Designing a minibinder against glycine cleavage system H protein

Our target is the glycine cleavage system H protein from Mandibulata, the lipoyl-bearing carrier in the enzyme system that breaks down glycine. The site we are looking at is a stretch of strands and adjoining loops, where several glutamates lie among small nonpolar residues and a tyrosine.

Here is the target sequence: MIRIIKVTNRIWGNVNHAQRLSSNVLRFSISAVKDRYYTDKHEWIDVKDNIGTIGISDYAQDALGDVVYAELPAVGTEIKIKEECGALESVKAASELYSPASGKVIEINSQVETKPALINQSCYENGWLFKLELSSLEEIPNLMNEEQYAEFIKHDHS

And here is our starting binder, a helical design of 65 residues: SIRARVRMALRYIDKHAPNEKLKKKFVDKLEKYVEEQGGYDEKNNDKEKMSAFLAKLRAEIKKAQ

Backbone model:
Amino acid sequence: MIRIIKVTNRIWGNVNHAQRLSSNVLRFSISAVKDRYYTDKHEWIDVKDNIGTIGISDYAQDALGDVVYAELPAVGTEIKIKEECGALESVKAASELYSPASGKVIEINSQVETKPALINQSCYENGWLFKLELSSLEEIPNLMNEEQYAEFIKHDHS
Amino acid sequence: SIRARVRMALRYIDKHAPNEKLKKKFVDKLEKYVEEQGGYDEKNNDKEKMSAFLAKLRAEIKKAQ
């Protein structure tokens, strides 16, 4: 009885699931899962084709609370790594933004300027802050990867 | 902190207020609010009241543009 149930589940689940997973997981891994690097100030950067997209982590948006105002850098501004380049204000706190990389601001998220709560609702997706054209890609490996950041926030009380 | 919010507000005024006369007006309003609330004493700061004041200040500056 147990062997028949396991074989039936294996045939139905594994064949159909593995076929869907091998096709959909490949697409899903490419499009849905992004490698991000993090600062110790809880900014993230996602690098594609020398363009870095920047935001704040889920840990940071939760700690900050409901964001009511975002001060983003102006398009065309040249920024150096760790330079203060903006700020976020919630009902309870204000927090400076420090750039995770050096480069030139090529885009800001205008939807965040009009709806700052997007940062809380979708900090890794629709709540990105600005994009840099990176001047120094060698800076990125010095940041924390996902595993390092997850370990870092276990000991962060800020 | 009160200081961080004041710095953000001052930058907003500098960027969005349309002339020097209005910049001075809004800086004076901000300074008066902070003084009336007890200055930079974080213990006695009403965070919700300050958030509401700053939102109103930003809205007034936008209207003046």

Every structure and binding outcome here is a computational prediction, and none comes from an experiment.

The binder faces the site with helices 1 and 3. Each variant makes one replacement in the working design, meaning the best design so far, and is compared with it. Replacements are always in the binder.

1. For the M8I variant, predicted affinity for the target rises relative to the starting design. The methionine, on helix 1, lies against the target's Y69, A87, L88 and E89, while isoleucine touches just Y69 and A87. A compact, branched side chain may fit this nonpolar spot with less flexibility to lose on binding. We carry M8I forward.

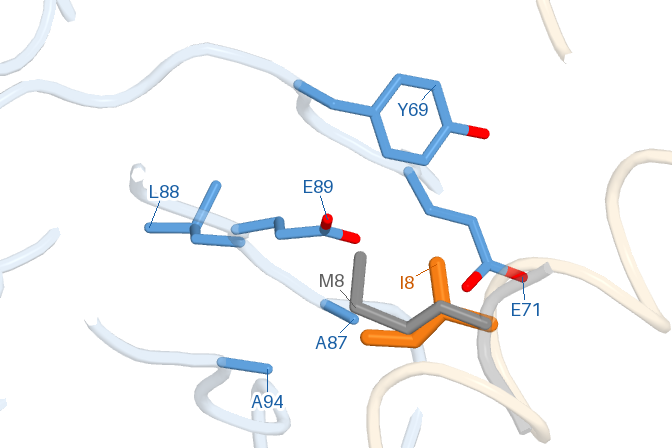
M8I near target Y69, A87, L88 and E89, with the old side chain in gray, the new one in orange and target residues in blue. Throughout, dashed lines are the polar contacts of just the one model drawn; the text counts only contacts that most of the models share.

2. Against the working design, R5F is predicted to lose heavily on binding. This helix 1 arginine forms a salt bridge with the target's E89 and hydrogen bonds to the backbone of S90, V91 and K92. Phenylalanine can do neither, which may be why the variant has no reliable bound structure. We keep R5.

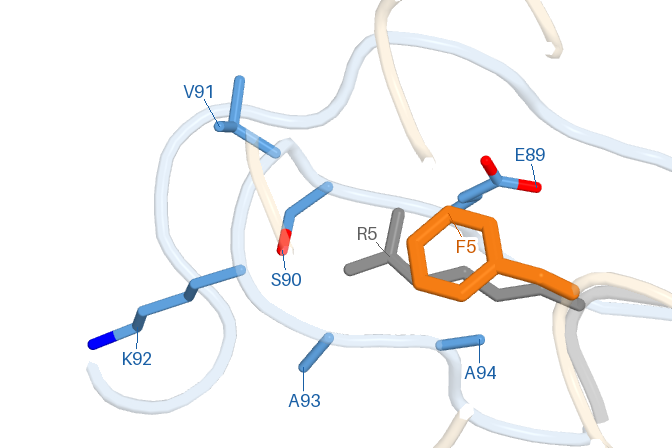
R5F laid onto the earlier design's pose, beside target residues E89 through A94.

3. Y12R appears, in the prediction, to impair binding severely. The tyrosine on helix 1 rests against the target's Y69, and with arginine there the binder cannot be placed with any certainty. We can only infer that the aromatic contact matters. Y12 stays.

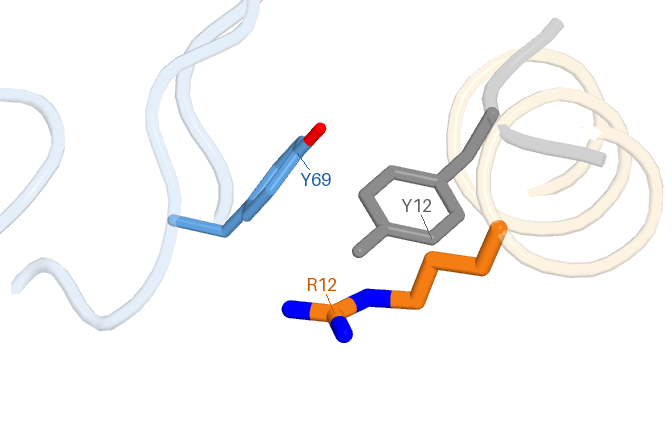
Y12R beside the target's Y69.

4. If we introduce K47P, what we expect to see is tighter binding. Both side chains at this helix 3 position touch the target's K92, so proline may help by removing a positive charge from beside another. Elsewhere, the binder's R7 gives up a salt bridge with target E84, yet the variant still comes out ahead. K47P joins M8I in the working design.

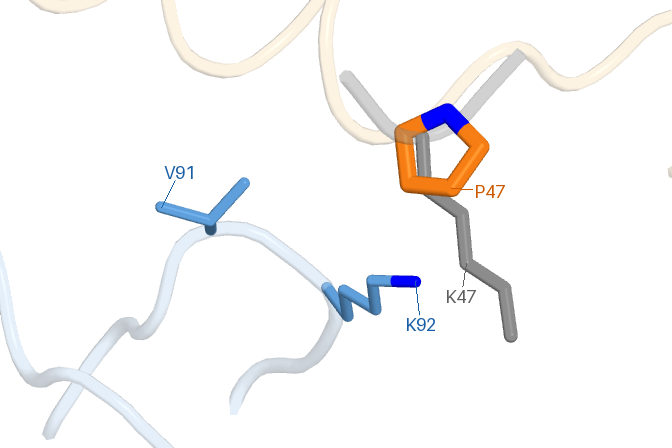
K47P with the target's V91 and K92.

5. If R58H were made, predicted binding would be badly compromised. From helix 3, the arginine lies along the target's Y69 and pairs its charge with E89. Histidine is shorter and mostly neutral, so it probably cannot sustain that pairing, although we have no trustworthy pose in which to check. We retain R58.

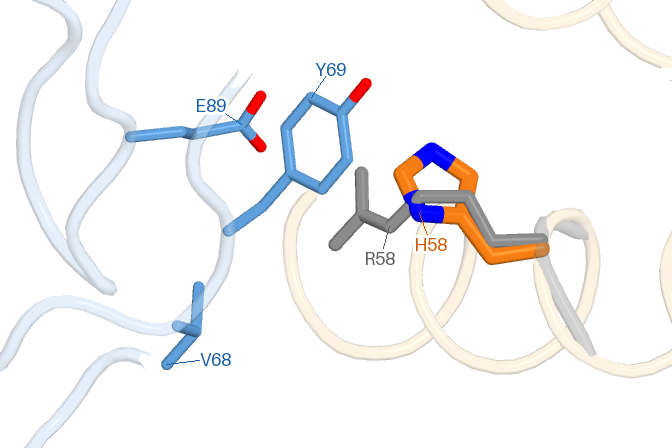
R58H laid onto the earlier design's pose, near target V68, Y69 and E89.

6. Consider R58E. Relative to the working design, computed affinity is sharply lowered. Again no dependable bound arrangement emerges. Glutamate would put a negative charge where arginine pairs with the target's E89, plausibly turning attraction into repulsion. The working design is unchanged.

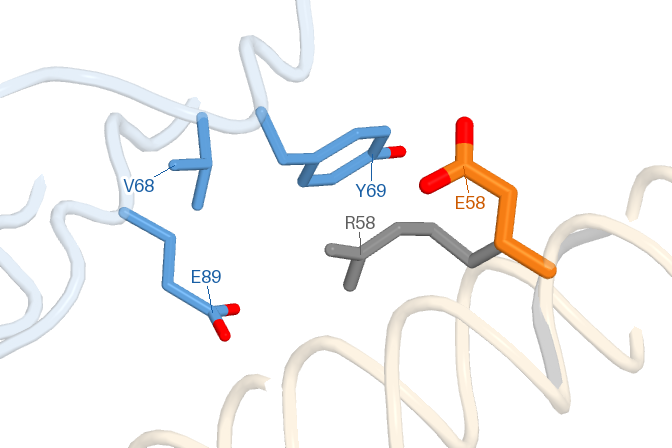
R58E laid onto the earlier design's pose, near target V68, Y69 and E89.

7. For the I8S variant, predicted affinity falls steeply. Serine trades isoleucine's packing against the target's Y69 and A87 for hydrogen bonds to E71 and E89. The binder's R5 also gains contacts with target A93 and A94, and its R7 regains the salt bridge with target E84. These additions apparently cannot repay the loss of nonpolar packing, so I8 stays.

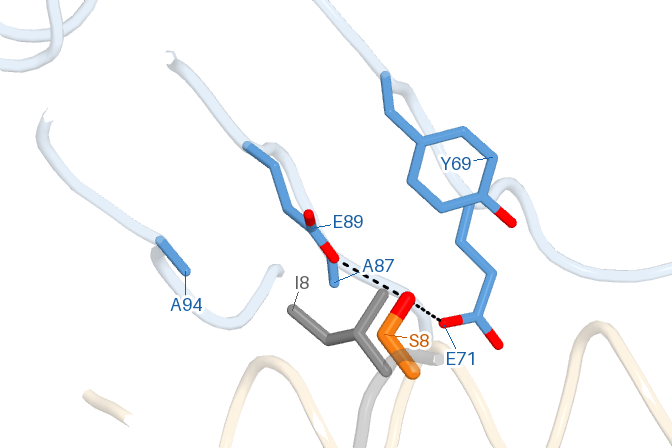
I8S among the target's Y69, E71, A87 and E89.

8. Against the working design, R5W is expected to lose on binding by a wide margin. Tryptophan lies against the target's E89, A93 and A94, but arginine's salt bridge and backbone hydrogen bonds are gone, which is the likely cause. The binder also shifts: its S1 and A4 pick up contacts around target A94 and E96, while its E48 and S51 leave target V91. We stay with R5.

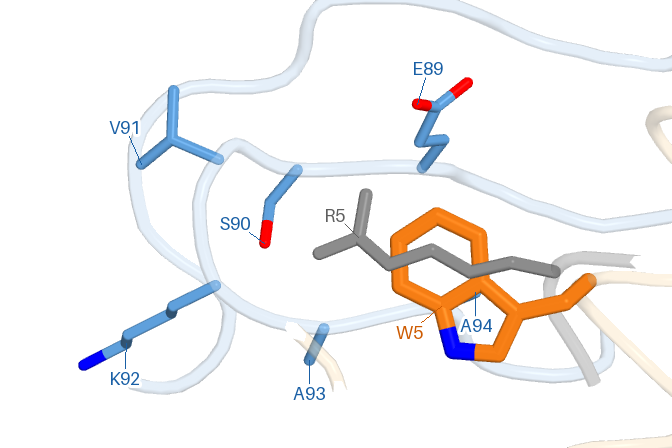
R5W alongside target residues E89 through A94.

9. R5F, now in the design carrying P47, appears to impair modelled binding greatly. This time we have a structure to inspect. The ring touches the target's E89, A93 and A94, and the binder's S1 and A4 gain contacts, while its E48 parts from target V91. As with tryptophan, packing seems a poor substitute for arginine's charge and hydrogen bonds, and R5 remains.

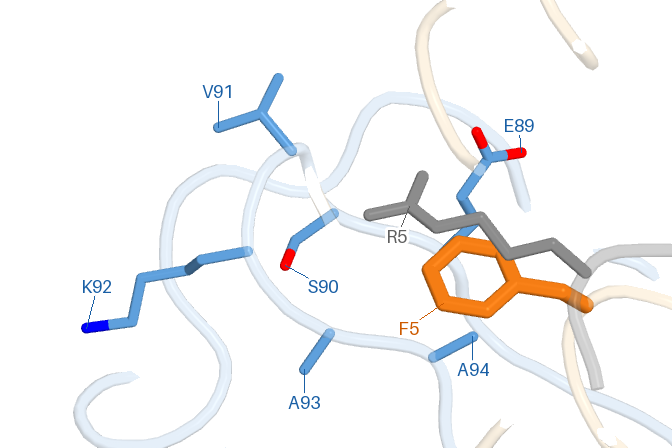
R5F alongside target residues E89 through A94.

10. If we introduce E48D, the prediction is much looser binding. Glutamate on helix 3 leans on the target's V91, whereas aspartate, with the same charge but one methylene fewer, hardly reaches it. The binder's R11, P47 and S51 also lose their packing against target E71, K92 and V91, respectively. Length here may help seat the wider interface, and we keep E48.

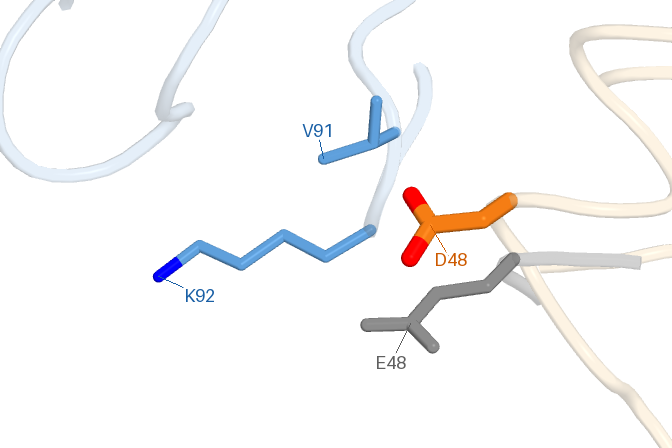
E48D next to the target's V91 and K92.

11. If A4I were made, we would expect binding to be improved. Alanine on helix 1 only grazes the target's A94 and E96, and isoleucine settles against both. The larger side chain probably fills space left open between the two proteins. We carry A4I forward with M8I and K47P.

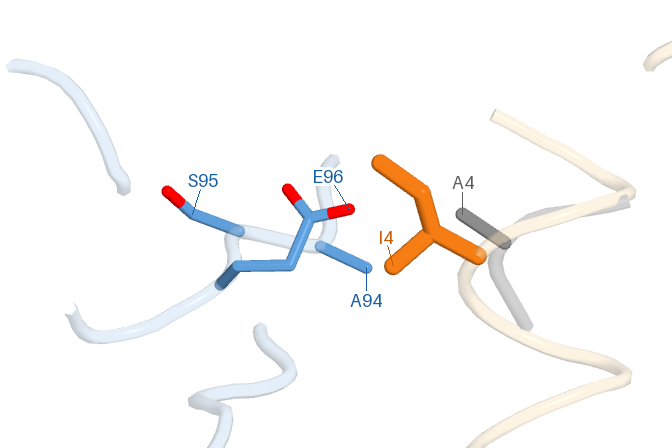
A4I facing the target's A94, S95 and E96.

12. Consider R7K. Relative to the working design, predicted affinity is raised. Arginine at this helix 1 position forms a salt bridge with the target's E96. Lysine bridges to both E84 and E96 and also rests against E96. The charge is the same, so the benefit presumably comes from a better fit between the glutamates. R7K enters the working design.

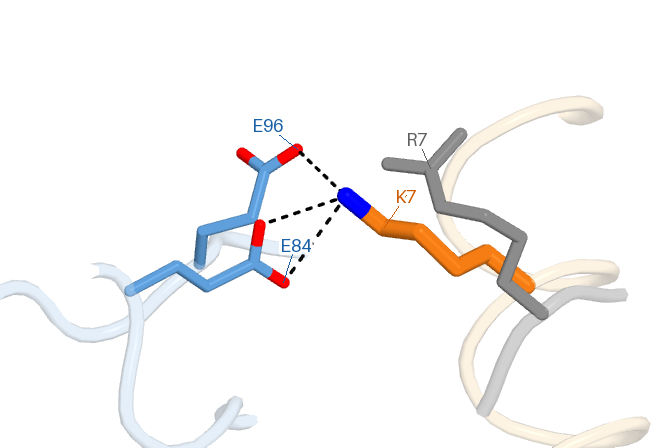
R7K with the target's E84 and E96.

13. For the L54Y variant, computed affinity stays about level. Leucine and tyrosine alike only brush the target's E89 from helix 3, which suggests that this position contributes little directly. The binder's I4 adds a contact with target S95, to no clear benefit. We keep L54.

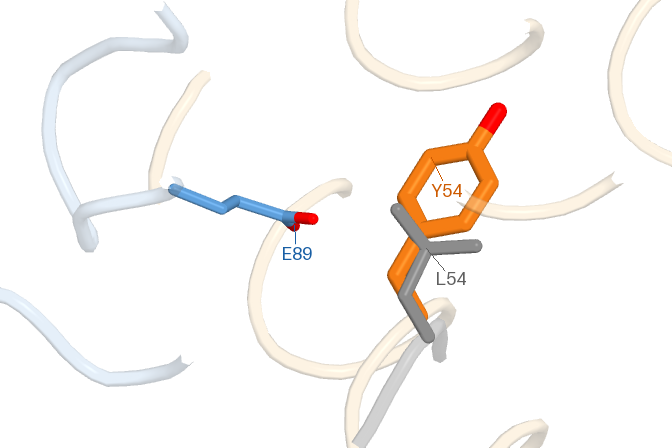
L54Y near the target's E89.

14. Against the working design, I4A is predicted to lose on binding. Going back to alanine leaves only a glancing contact with the target's A94 and E96, and the binder's K7 no longer packs against E96 either. This supports the idea that bulk at position 4 fills a gap, and I4 stays.

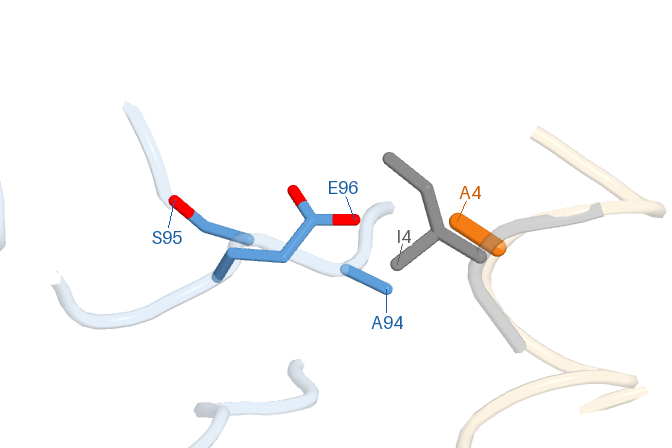
I4A facing the target's A94, S95 and E96.

15. K7Y appears, by computation, to impair binding severely. Lysine's salt bridges with the target's E84 and E96 give way to a tyrosine that scarcely meets either, and the binder's I4 loses its hold on target E96. This acidic pair seems to call for a positive charge, so we retain K7.

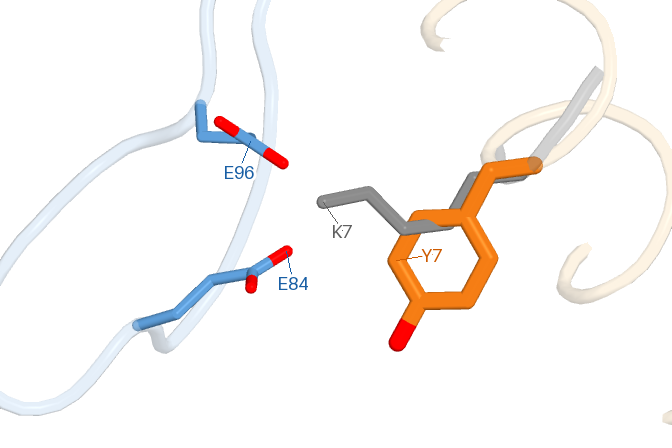
K7Y with the target's E84 and E96.

16. If we introduce Y12F, what we expect to see is roughly steady binding. Phenylalanine sits against the target's Y69 as tyrosine does, suggesting that the ring does the work and the hydroxyl is dispensable. With no clear gain, Y12 remains.

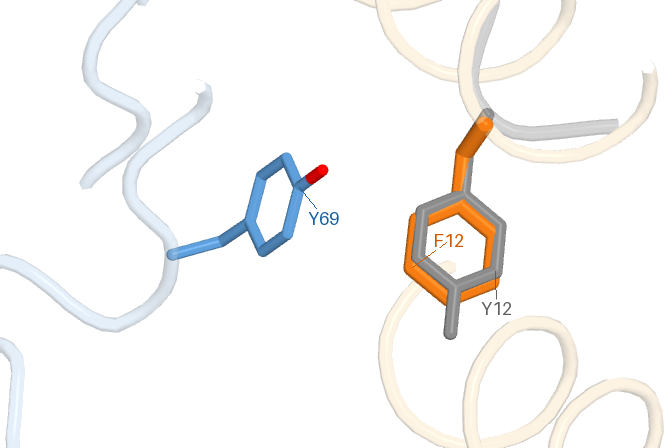
Y12F beside the target's Y69.

17. If Y12R were made in the present working design, predicted binding would be greatly compromised. Here the arginine can be placed, and it both touches the target's Y69 and hydrogen bonds to it. The contacts alone therefore do not explain the loss. Since tyrosine and phenylalanine both serve, a rigid, uncharged ring may be the better partner. We keep Y12.

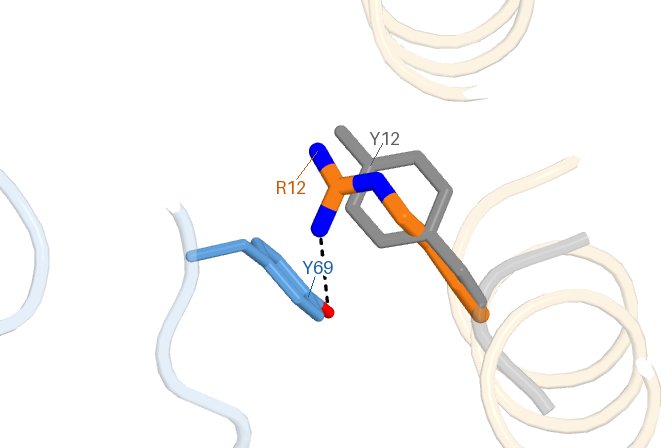
Y12R with the target's Y69.

18. Consider R58L. Relative to the working design, modelled affinity is lowered a great deal. Leucine preserves the contact with the target's Y69 but cannot form the salt bridge with E89. Taken with histidine and glutamate, this points to a long, positively charged side chain as the requirement. R58 stays.

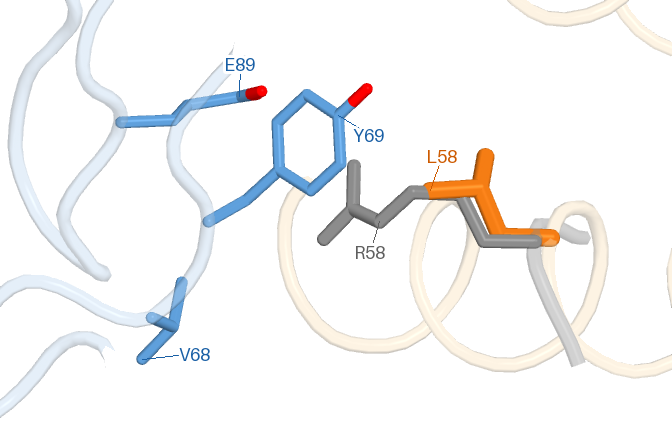
R58L near the target's V68, Y69 and E89.

The best design overall combines A4I, R7K, M8I and K47P. It is predicted to bind far better than the starting design, and its interface is modelled with confidence.

Here is its sequence: SIRIRVKIALRYIDKHAPNEKLKKKFVDKLEKYVEEQGGYDEKNNDPEKMSAFLAKLRAEIKKAQ

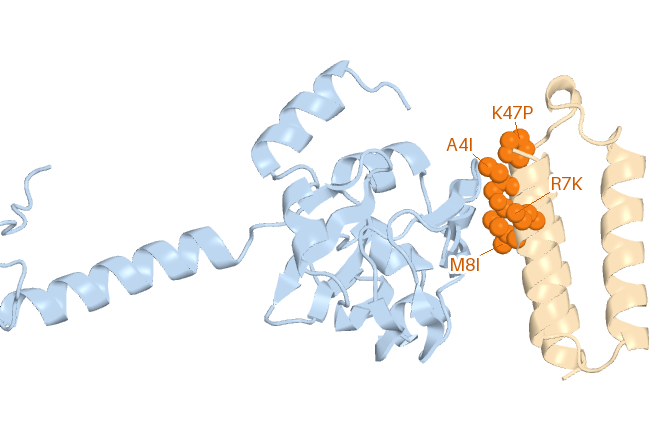
The whole final complex, with the target in pale blue, the binder in pale orange and the side chains that differ from the start as orange spheres.

So what does this target want from a binder? The predictions favor positive charges set against its glutamates. That means arginine at binder positions 5 and 58, both pairing with target E89, with R5 also hydrogen bonding to the backbone of target S90 and V91. At position 7 they favor lysine, which reaches target E84 and E96. The binder's R11 pairs with target E71 and E84, though no variant tests it.

Around those charges, the predictions favor close packing: isoleucine at position 4 against target A94 and E96, isoleucine at 8 against target Y69 and A87, and tyrosine or phenylalanine at 12 against that same Y69. At the target's V91 and K92 loop, they prefer proline to lysine at binder position 47 and glutamate to aspartate at 48. Position 54 accepts leucine or tyrosine.

They argue against aromatic rings at 5 or 7, removing or reversing the charge at 58, a small polar residue at 8, arginine at 12, and shorter side chains at 4 or 48. In these models, extra contacts elsewhere do not make up for losing a well-matched salt bridge or a snug nonpolar fit.